Side-chain replacements in a minibinder against a MIP18 family-like protein

The target was a bacterial MIP18 family-like domain-containing protein.

Target sequence: MTLKERIEDALRGVIDPGTKLDIMRMKLVRDILIDQDGGVNLTFRPASPVCPMAFKLCYDIKTAVQQVEGVKGVEVKVAGYDRADELMEVLKQAGNQ

Starting binder sequence: SRAKIEVFLIAKDIEFQIEVARKARSPAEIRMLARNIKILKDYIEENKMKEKEVLELLKKLEETYEEVAKKVQ

Predicted structure:
């Protein structure tokens, strides 16, 4: 499997506890790009601008991608969420970005 | 630790949900808030977390939930 395919498989393991659907089926992750050095960029777009689980899910997404062999770093942009800037700030502090 | 990071993140979600529930004043938002608090409680129990700051955070969030729920019939 390609690195991108392994990343997508890892993300299918991330479940929204409210819907019980994986976040890939929910289309919460967009624009997965992998650079030559194994750096991954992606966009998290929660289902609602007031999503009740956005902080937890975004962390689960980031950590699921970080654990894939060959991934050297993960940058997560947040879109369509009322607290996107705060979420990105918190992830930098918690995730050691 | 990872467990403390996740507690903090779940708490951030609850804090935002409290703000949403205060504005909406709807039973649906109160039920969703209660569900998220239960998720936090279950997480703390499953990870056997006994840190003072974790338990105080949970208590503060539960007290705030009760306050908000009283204002919504």
């Amino acid at each position: 499997m390609t690195l991108k395919e392994r990343i997508e498989d890892a993300l299918r393991g991330v479940i929204d506890p409210g819907t019980k659907l994986d976040i890939m089926r929910m289309k919460l992750v967009r624009d997965i790009l992998i650079d030559q050095d194994g750096g991954v960029n992606l966009t998290f777009r929660p289902a609602s601008p007031v999503c009740p689980m956005a902080f937890k899910l975004c962390y689960d997404i980031k950590t699921a991608v970080q654990q894939v062999e060959g991934v050297k770093g993960v940058e997560v942009k947040v879109a369509g969420y009322d607290r996107a800037d705060e979420l990105m700030e918190v992830l930098k502090q918690a995730g050691n970005q | 630790s990872r467990a403390k990071i996740e507690v903090f993140l779940i708490a951030k979600d609850i804090e935002f949900q409290i703000e949403v529930a205060r504005k909406a004043r709807s039973p649906a938002e109160i039920r969703m808030l209660a569900r998220n608090i239960k998720i936090l409680k279950d997480y703390i129990e499953e990870n056997k977390m006994k840190e003072k700051e974790v338990l105080e955070l949970l208590k503060k969030l539960e007290e705030t939930y009760e306050e908000v729920a009283k204002k919504v019939q």

All structures were generated by computer, and all effects on binding were predicted from them, not measured.

Trial 1 made the replacement N36H on the binder, and predicted binding went up relative to the starting design. In the binder's second helix, N36 had hydrogen-bonded to the backbone of target P52. Histidine only grazed target P52 and M53, and binder M32 lost its contact with P52, so the contacts did not explain the gain. The variant became the template, the best design so far and the basis for further replacements.

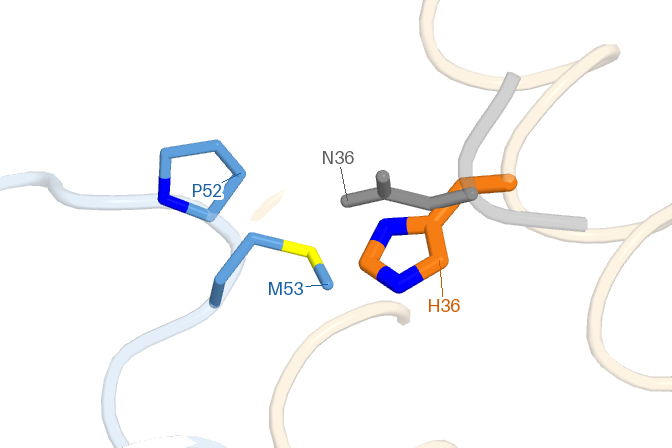
N36H beside target P52 and M53, with the old side chain in gray, the new one in orange and target residues in blue. Each close-up shows one of several predicted models, with close polar atoms joined by dashes; only those that persist from model to model count as bonds in the text.

In trial 2, the K12H+D13G variant was predicted to be a far weaker binder than the template. In the binder's first helix, D13 had rested against target P52, M53 and F55 and hydrogen-bonded to the backbone of A54, F55 and K56. Glycine, with no side chain, lost those bonds. Binder H12 stayed against target F55 but traded lysine's salt bridge with target E86 for a hydrogen bond. Either change could have contributed.

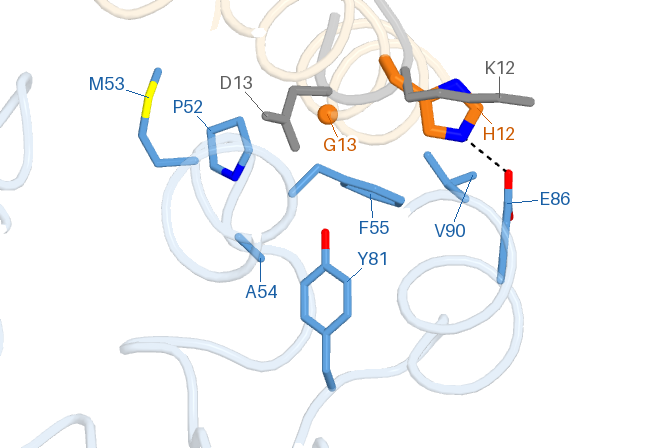
K12H+D13G with target P52, M53, A54, F55 and E86.

Trial 3 examined E6Q+K12V, and the predicted result was a large loss of binding relative to the template. In the first helix, Q6 replaced an acid lying near the like-charged target D60 and hydrogen-bonded to that residue, but gave up contact with target K56. Binder V12 still touched target F55 but could not pair with E86. Binder R2 also lost target Y59 and T63. Any relief of repulsion was apparently outweighed.

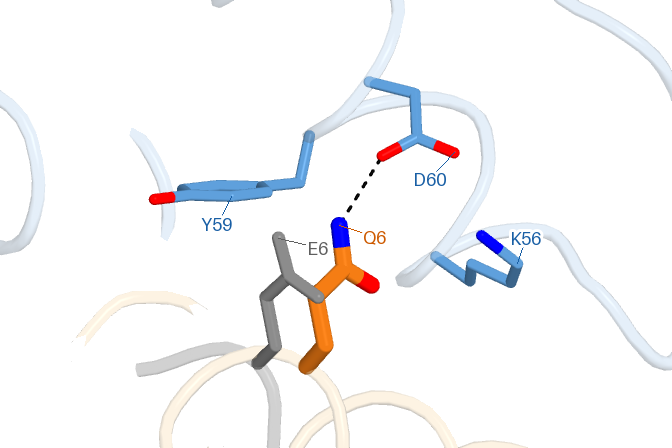
E6Q with target K56, Y59 and D60.

Trial 4 compared I5P+D13L with the template, and the computed outcome was negative for binding. Leucine lay against target P52 through F55, but its hydrocarbon side chain could not reproduce aspartate's backbone hydrogen bonds. Binder P5 kept isoleucine's contact with target Y59, although proline tends to strain a helix. Binder Q17, M32 and H36 picked up target V50, while R2 and E6 lost target Y59. The effects of the two replacements could not be separated.

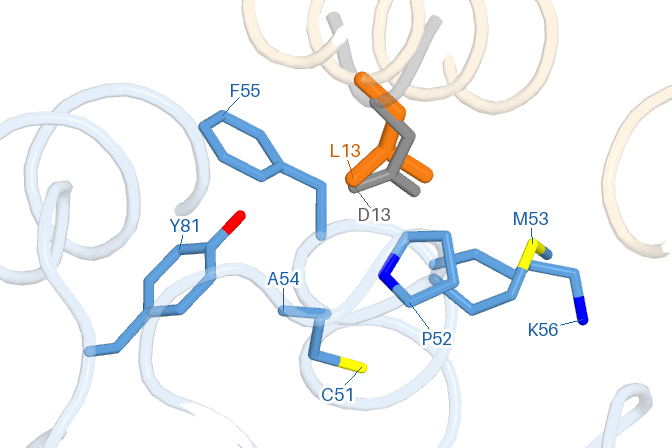
D13L with target C51 through K56 and Y81.

For K12F+D13G, in trial 5, predicted affinity went down sharply. Binder F12 touched target F55 and V90, adding nonpolar contact at the price of the salt bridge to E86. G13 again made only glancing contact with target P52 and F55. An aromatic ring at position 12 evidently could not make up for the polar bonds lost at these neighboring positions.

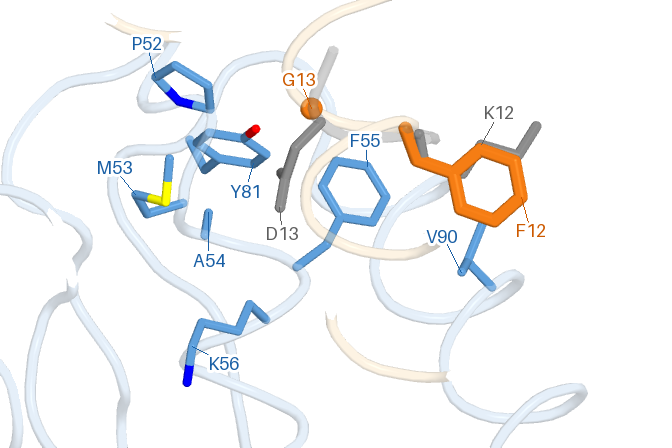
K12F+D13G with target P52 through K56, Y81 and V90.

Trial 6 put E6A on the binder, and predicted binding fell below the template's. Glutamate had lain along target K56 and Y59, whereas alanine reached only K56, and binder R2 lost its contacts with target Y59 and T63. This single replacement suggested that glutamate's reach, and perhaps its charge near target K56, was worth more than escaping the repulsion from D60.

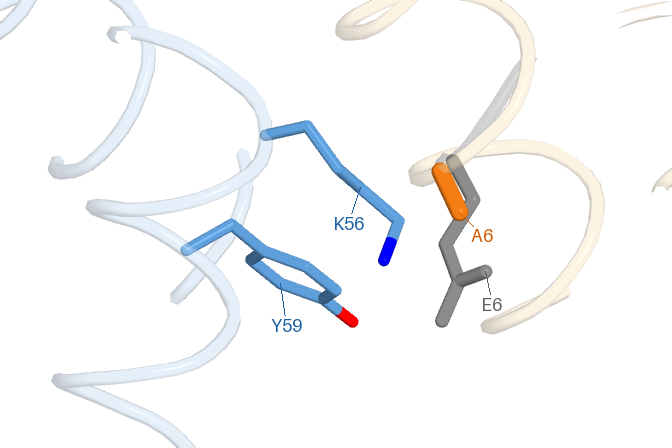
E6A with target K56 and Y59.

The Q17R variant of trial 7 was modelled as a much weaker binder than the template. Arginine, in the first helix, kept glutamine's contact with target P52 and added a hydrogen bond to the backbone of V50, but binder V20 no longer touched V50. These modest changes did not readily explain so large a drop. A new hydrogen bond was no guarantee of a better design.

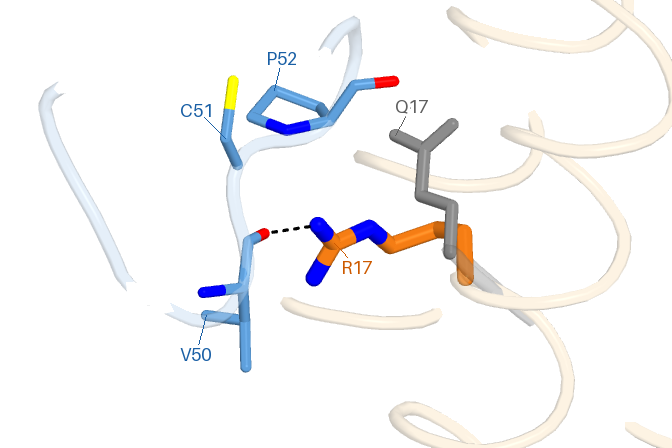
Q17R with target V50, C51 and P52.

Trial 8 examined L9K+I10V, and the computed result was a large loss of binding relative to the template. In the first helix, L9 had nestled against target F55 and Y59, and I10 against target K56. The variant could not be placed reliably on the target, so its contacts were unknown. Putting a charge into a nonpolar patch was a plausible cause, though shortening position 10 may also have mattered.

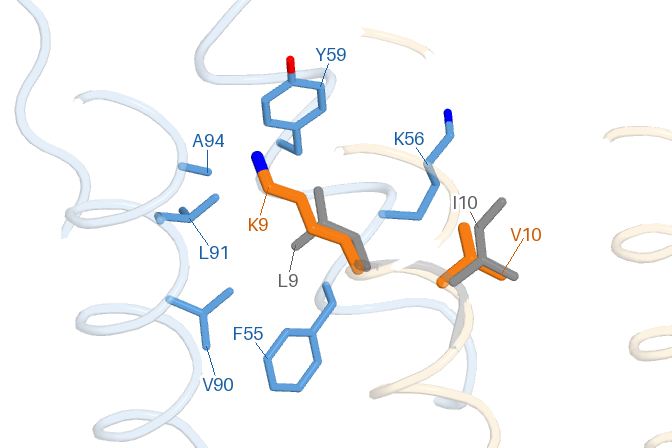
L9K+I10V laid onto the earlier design's pose, with target F55, K56, Y59, V90, L91 and A94.

Trial 9 set R2Q+D13M against the template, and the predicted outcome was strongly negative for binding. Near the start of the first helix, R2 had touched target Y59 and hydrogen-bonded to T63. No dependable bound arrangement emerged for the variant. Methionine lacks the carboxylate with which binder D13 held the target backbone, a likely liability, but R2Q could have shared the blame.

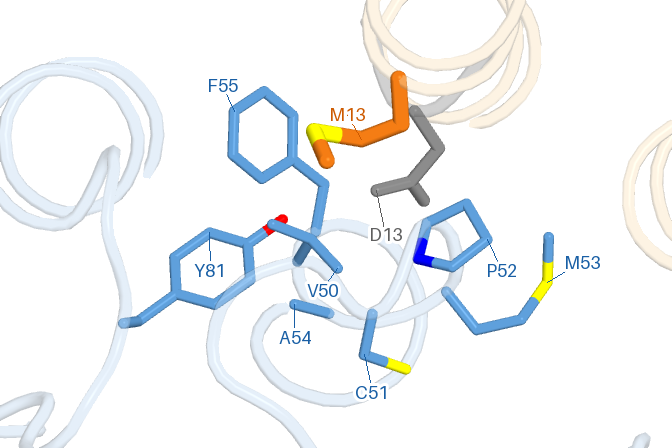
D13M with target V50 through F55 and Y81.

With L9I, in trial 10, predicted affinity stayed about the same. Isoleucine kept leucine's contacts with target F55 and Y59 and also reached K56, while binder E6 lost K56 and binder R2 lost target Y59 and T63. Position 9 thus seemed to tolerate another nonpolar side chain of the same size. The template kept its leucine.

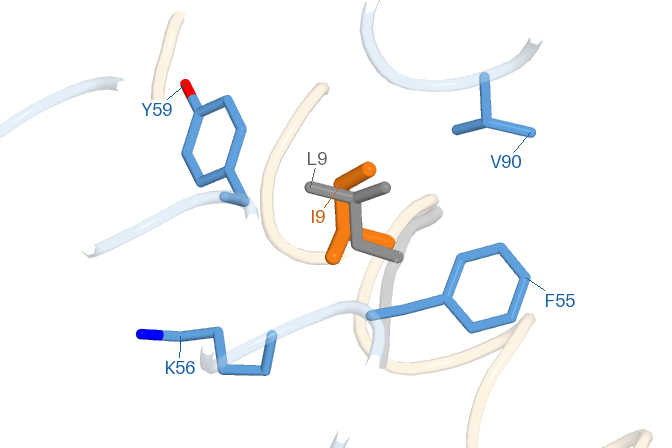
L9I with target F55, K56, Y59 and V90.

Trial 11 placed E6K+F8L on the binder, and computed binding was down against the template. K6 turned the repulsion from target D60 into a salt bridge and stayed on Y59, but lost contact with target K56, whose positive charge it now shared. Binder position 8, also in the first helix, had no consistent target contact before or after. Reversing the charge may simply have exchanged one unfavorable neighbor for another, though F8L was not tested alone.

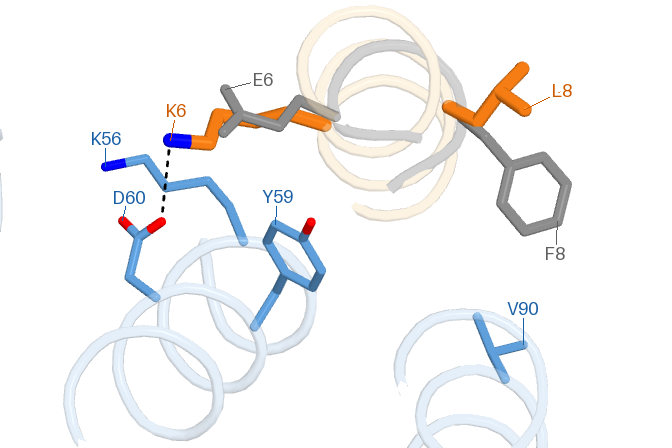
E6K+F8L with target K56, Y59, D60 and V90.

In trial 12, the R2Q+D13E variant was predicted to bind far more weakly than the template. Q2 stayed on target Y59 and hydrogen-bonded to D60 instead of T63. E13 kept the backbone bonds to target A54 and F55, lost the one to K56 and gained a bond to Y81. Nearby, binder K12 lost its salt bridge, and F16 lost target V50 and Y81. Glutamate's extra carbon may have disturbed the fit despite the conserved charge.

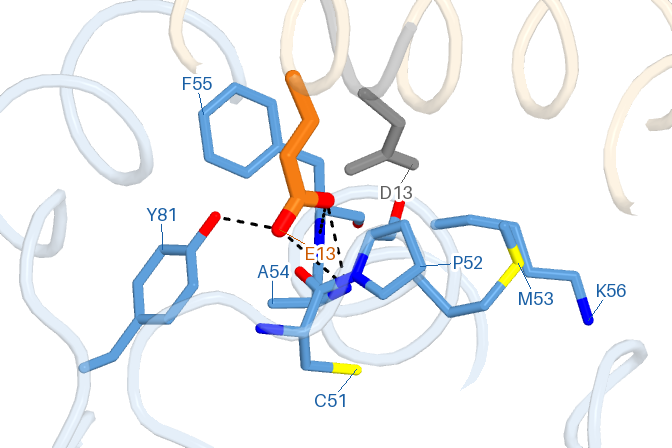
D13E with target C51 through K56 and Y81.

Trial 13 examined E6D+L9N, and the modelled result was a heavy loss of binding relative to the template. D6 formed a salt bridge with target K56 but remained near D60, while N9 touched only target F55. Neither reached target Y59 any longer. A shorter acid and a small polar amide probably covered this aromatic surface poorly.

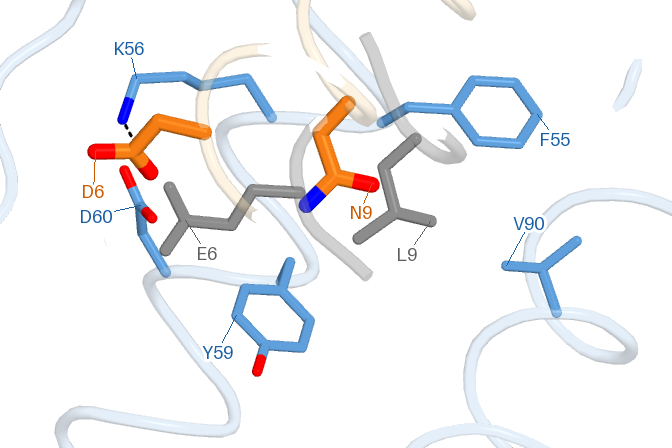
E6D+L9N with target F55, K56, Y59, D60 and V90.

Trial 14 compared F8Y+Q17F with the template, and the computed outcome was essentially flat for binding. Y8 touched target V90, and F17 lay on target P52 as glutamine had. Contacts also appeared elsewhere, including binder I5 with target A94, while binder R2 lost its own. The added nonpolar contact brought no clear net benefit, and neither replacement was carried forward.

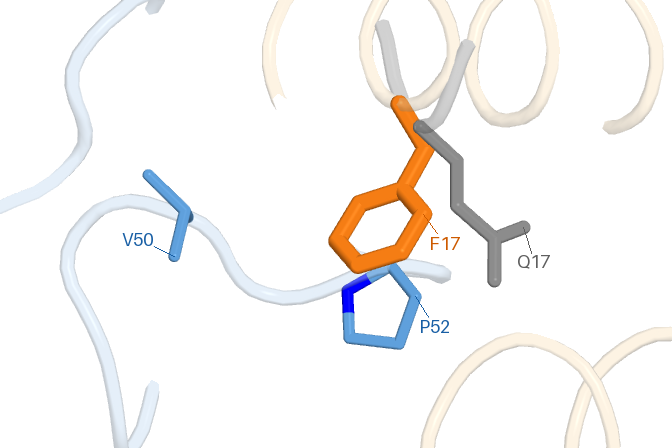
Q17F with target V50 and P52.

For L9F+F16Y, in trial 15, predicted affinity dropped steeply. F9 kept target F55 and Y59 and extended to V90, L91 and A94. Farther along the first helix, Y16 kept phenylalanine's contacts with target V50, Y81 and R83 and hydrogen-bonded to D82. However, binder V20 lost target V50, and R2 lost its bond to target T63. The bulkier side chains may have crowded the interface even while touching more of it.

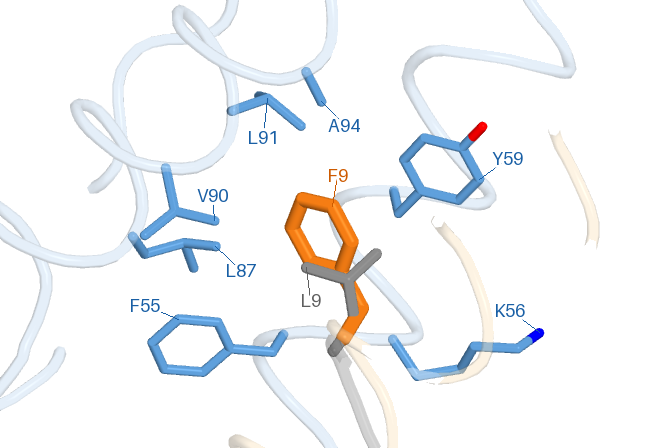
L9F with target F55, Y59, V90, L91 and A94.

Trial 16 introduced F16W on the binder, and predicted binding was far below the template's. Tryptophan kept target V50 and R83 but lost Y81, and binder V20 again parted from target V50. Because this replacement stood alone, it gave firmer grounds for inferring that the site between these target loops suited phenylalanine better than a larger aromatic group.

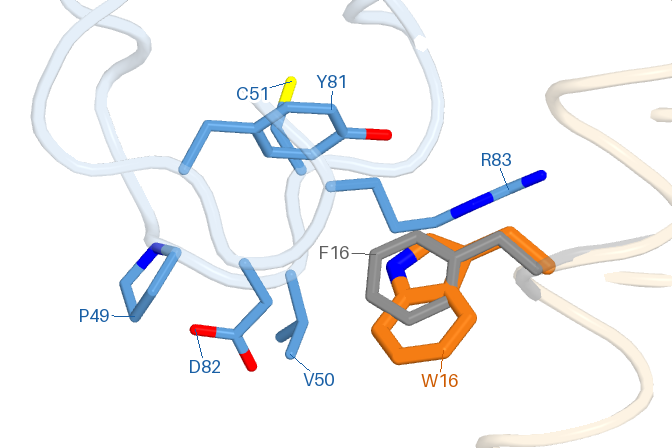
F16W with target P49, V50, C51, Y81, D82 and R83.

The D13Q variant of trial 17 was a far weaker predicted binder than the template, and its position on the target was too uncertain to assign contacts. Here the change at position 13 was isolated. Aspartate had bonded to the backbone of target A54, F55 and K56 at the start of a helix, where exposed amide groups favor a negative charge. Glutamine, longer and neutral, presumably could not cap that helix as well.

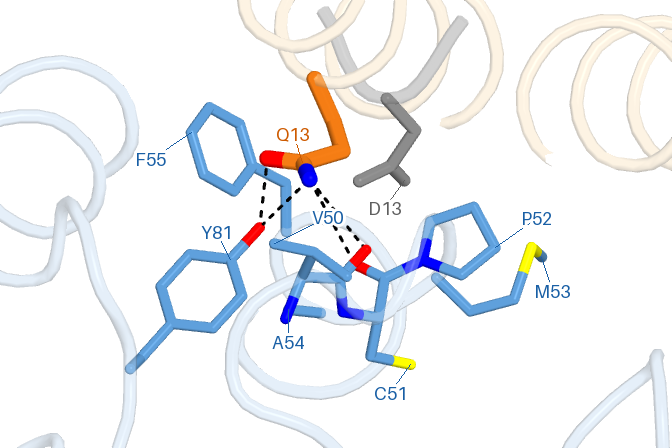
D13Q with target V50 through F55 and Y81.

Trial 18 examined L9M+V20L, and the predicted result was a gain in binding over the template. M9 held target F55 and Y59 and also reached V90, while L20, late in the first helix, kept valine's contact with target V50. Binder M32 and H36 also met V50, and Q17 hydrogen-bonded to its backbone, although R2 lost its contacts. Flexible methionine may have added reach without crowding, and leucine may have fitted V50 better, but neither could be credited alone. Both entered the template.

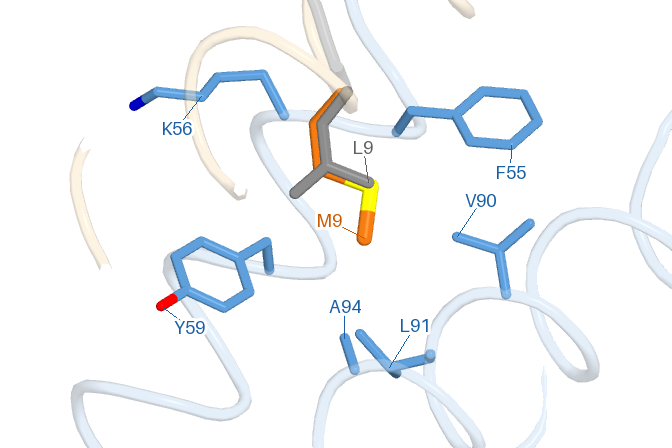
L9M with target F55, K56, Y59, V90, L91 and A94.

With E19G, in trial 19, predicted affinity fell far below that of the new template. Glycine removed the first helix's salt bridge to target R83 and made no lasting contact of its own. The backbone of binder K12 gained a hydrogen bond to R83, but binder Q17, M32 and H36 lost target V50. Both the missing charge pair and glycine's tendency to loosen a helix could have contributed.

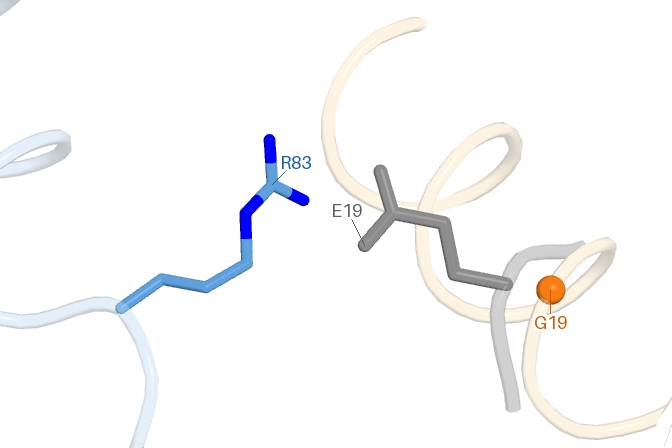
E19G with target R83.

The best design overall carried N36H+L9M+V20L. It was predicted to bind far better than the starting design, and its interface was modelled with confidence.

Final binder sequence: SRAKIEVFMIAKDIEFQIELARKARSPAEIRMLARHIKILKDYIEENKMKEKEVLELLKKLEETYEEVAKKVQ

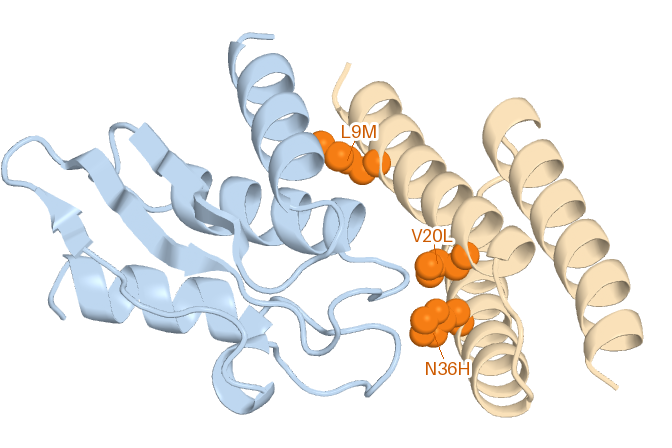
The whole final complex, with the target in pale blue, the binder in pale orange and the side chains changed by N36H+L9M+V20L as orange spheres.

Overall, the predictions favored a first helix with a short acid, D13, against the backbone of target A54, F55 and K56. They favored a moderately sized nonpolar side chain at binder position 9 against target F55 and Y59, phenylalanine at 16 among target V50, Y81 and R83, and leucine at 20 on target V50, although L20 was tested only with M9. Around this core they preferred binder E19 paired with target R83 and E6 along target K56 and Y59. Binder K12 paired with target E86 also appeared useful, but was never replaced alone.

In the second helix, the predictions favored H36, which ended up against target V50 and P52. In the final model, binder I39, L40 and Y43 also covered the target loops around P17 and M53, and binder E46 paired with target K20, though none of these was varied. The predictions argued against replacing D13, enlarging F16, shortening E6, or putting arginine at 17 or glycine at 19. On the evidence of paired replacements, they also discouraged polar or aromatic side chains at 9. Extra contacts seemed to be worth little when they came at the expense of this existing fit.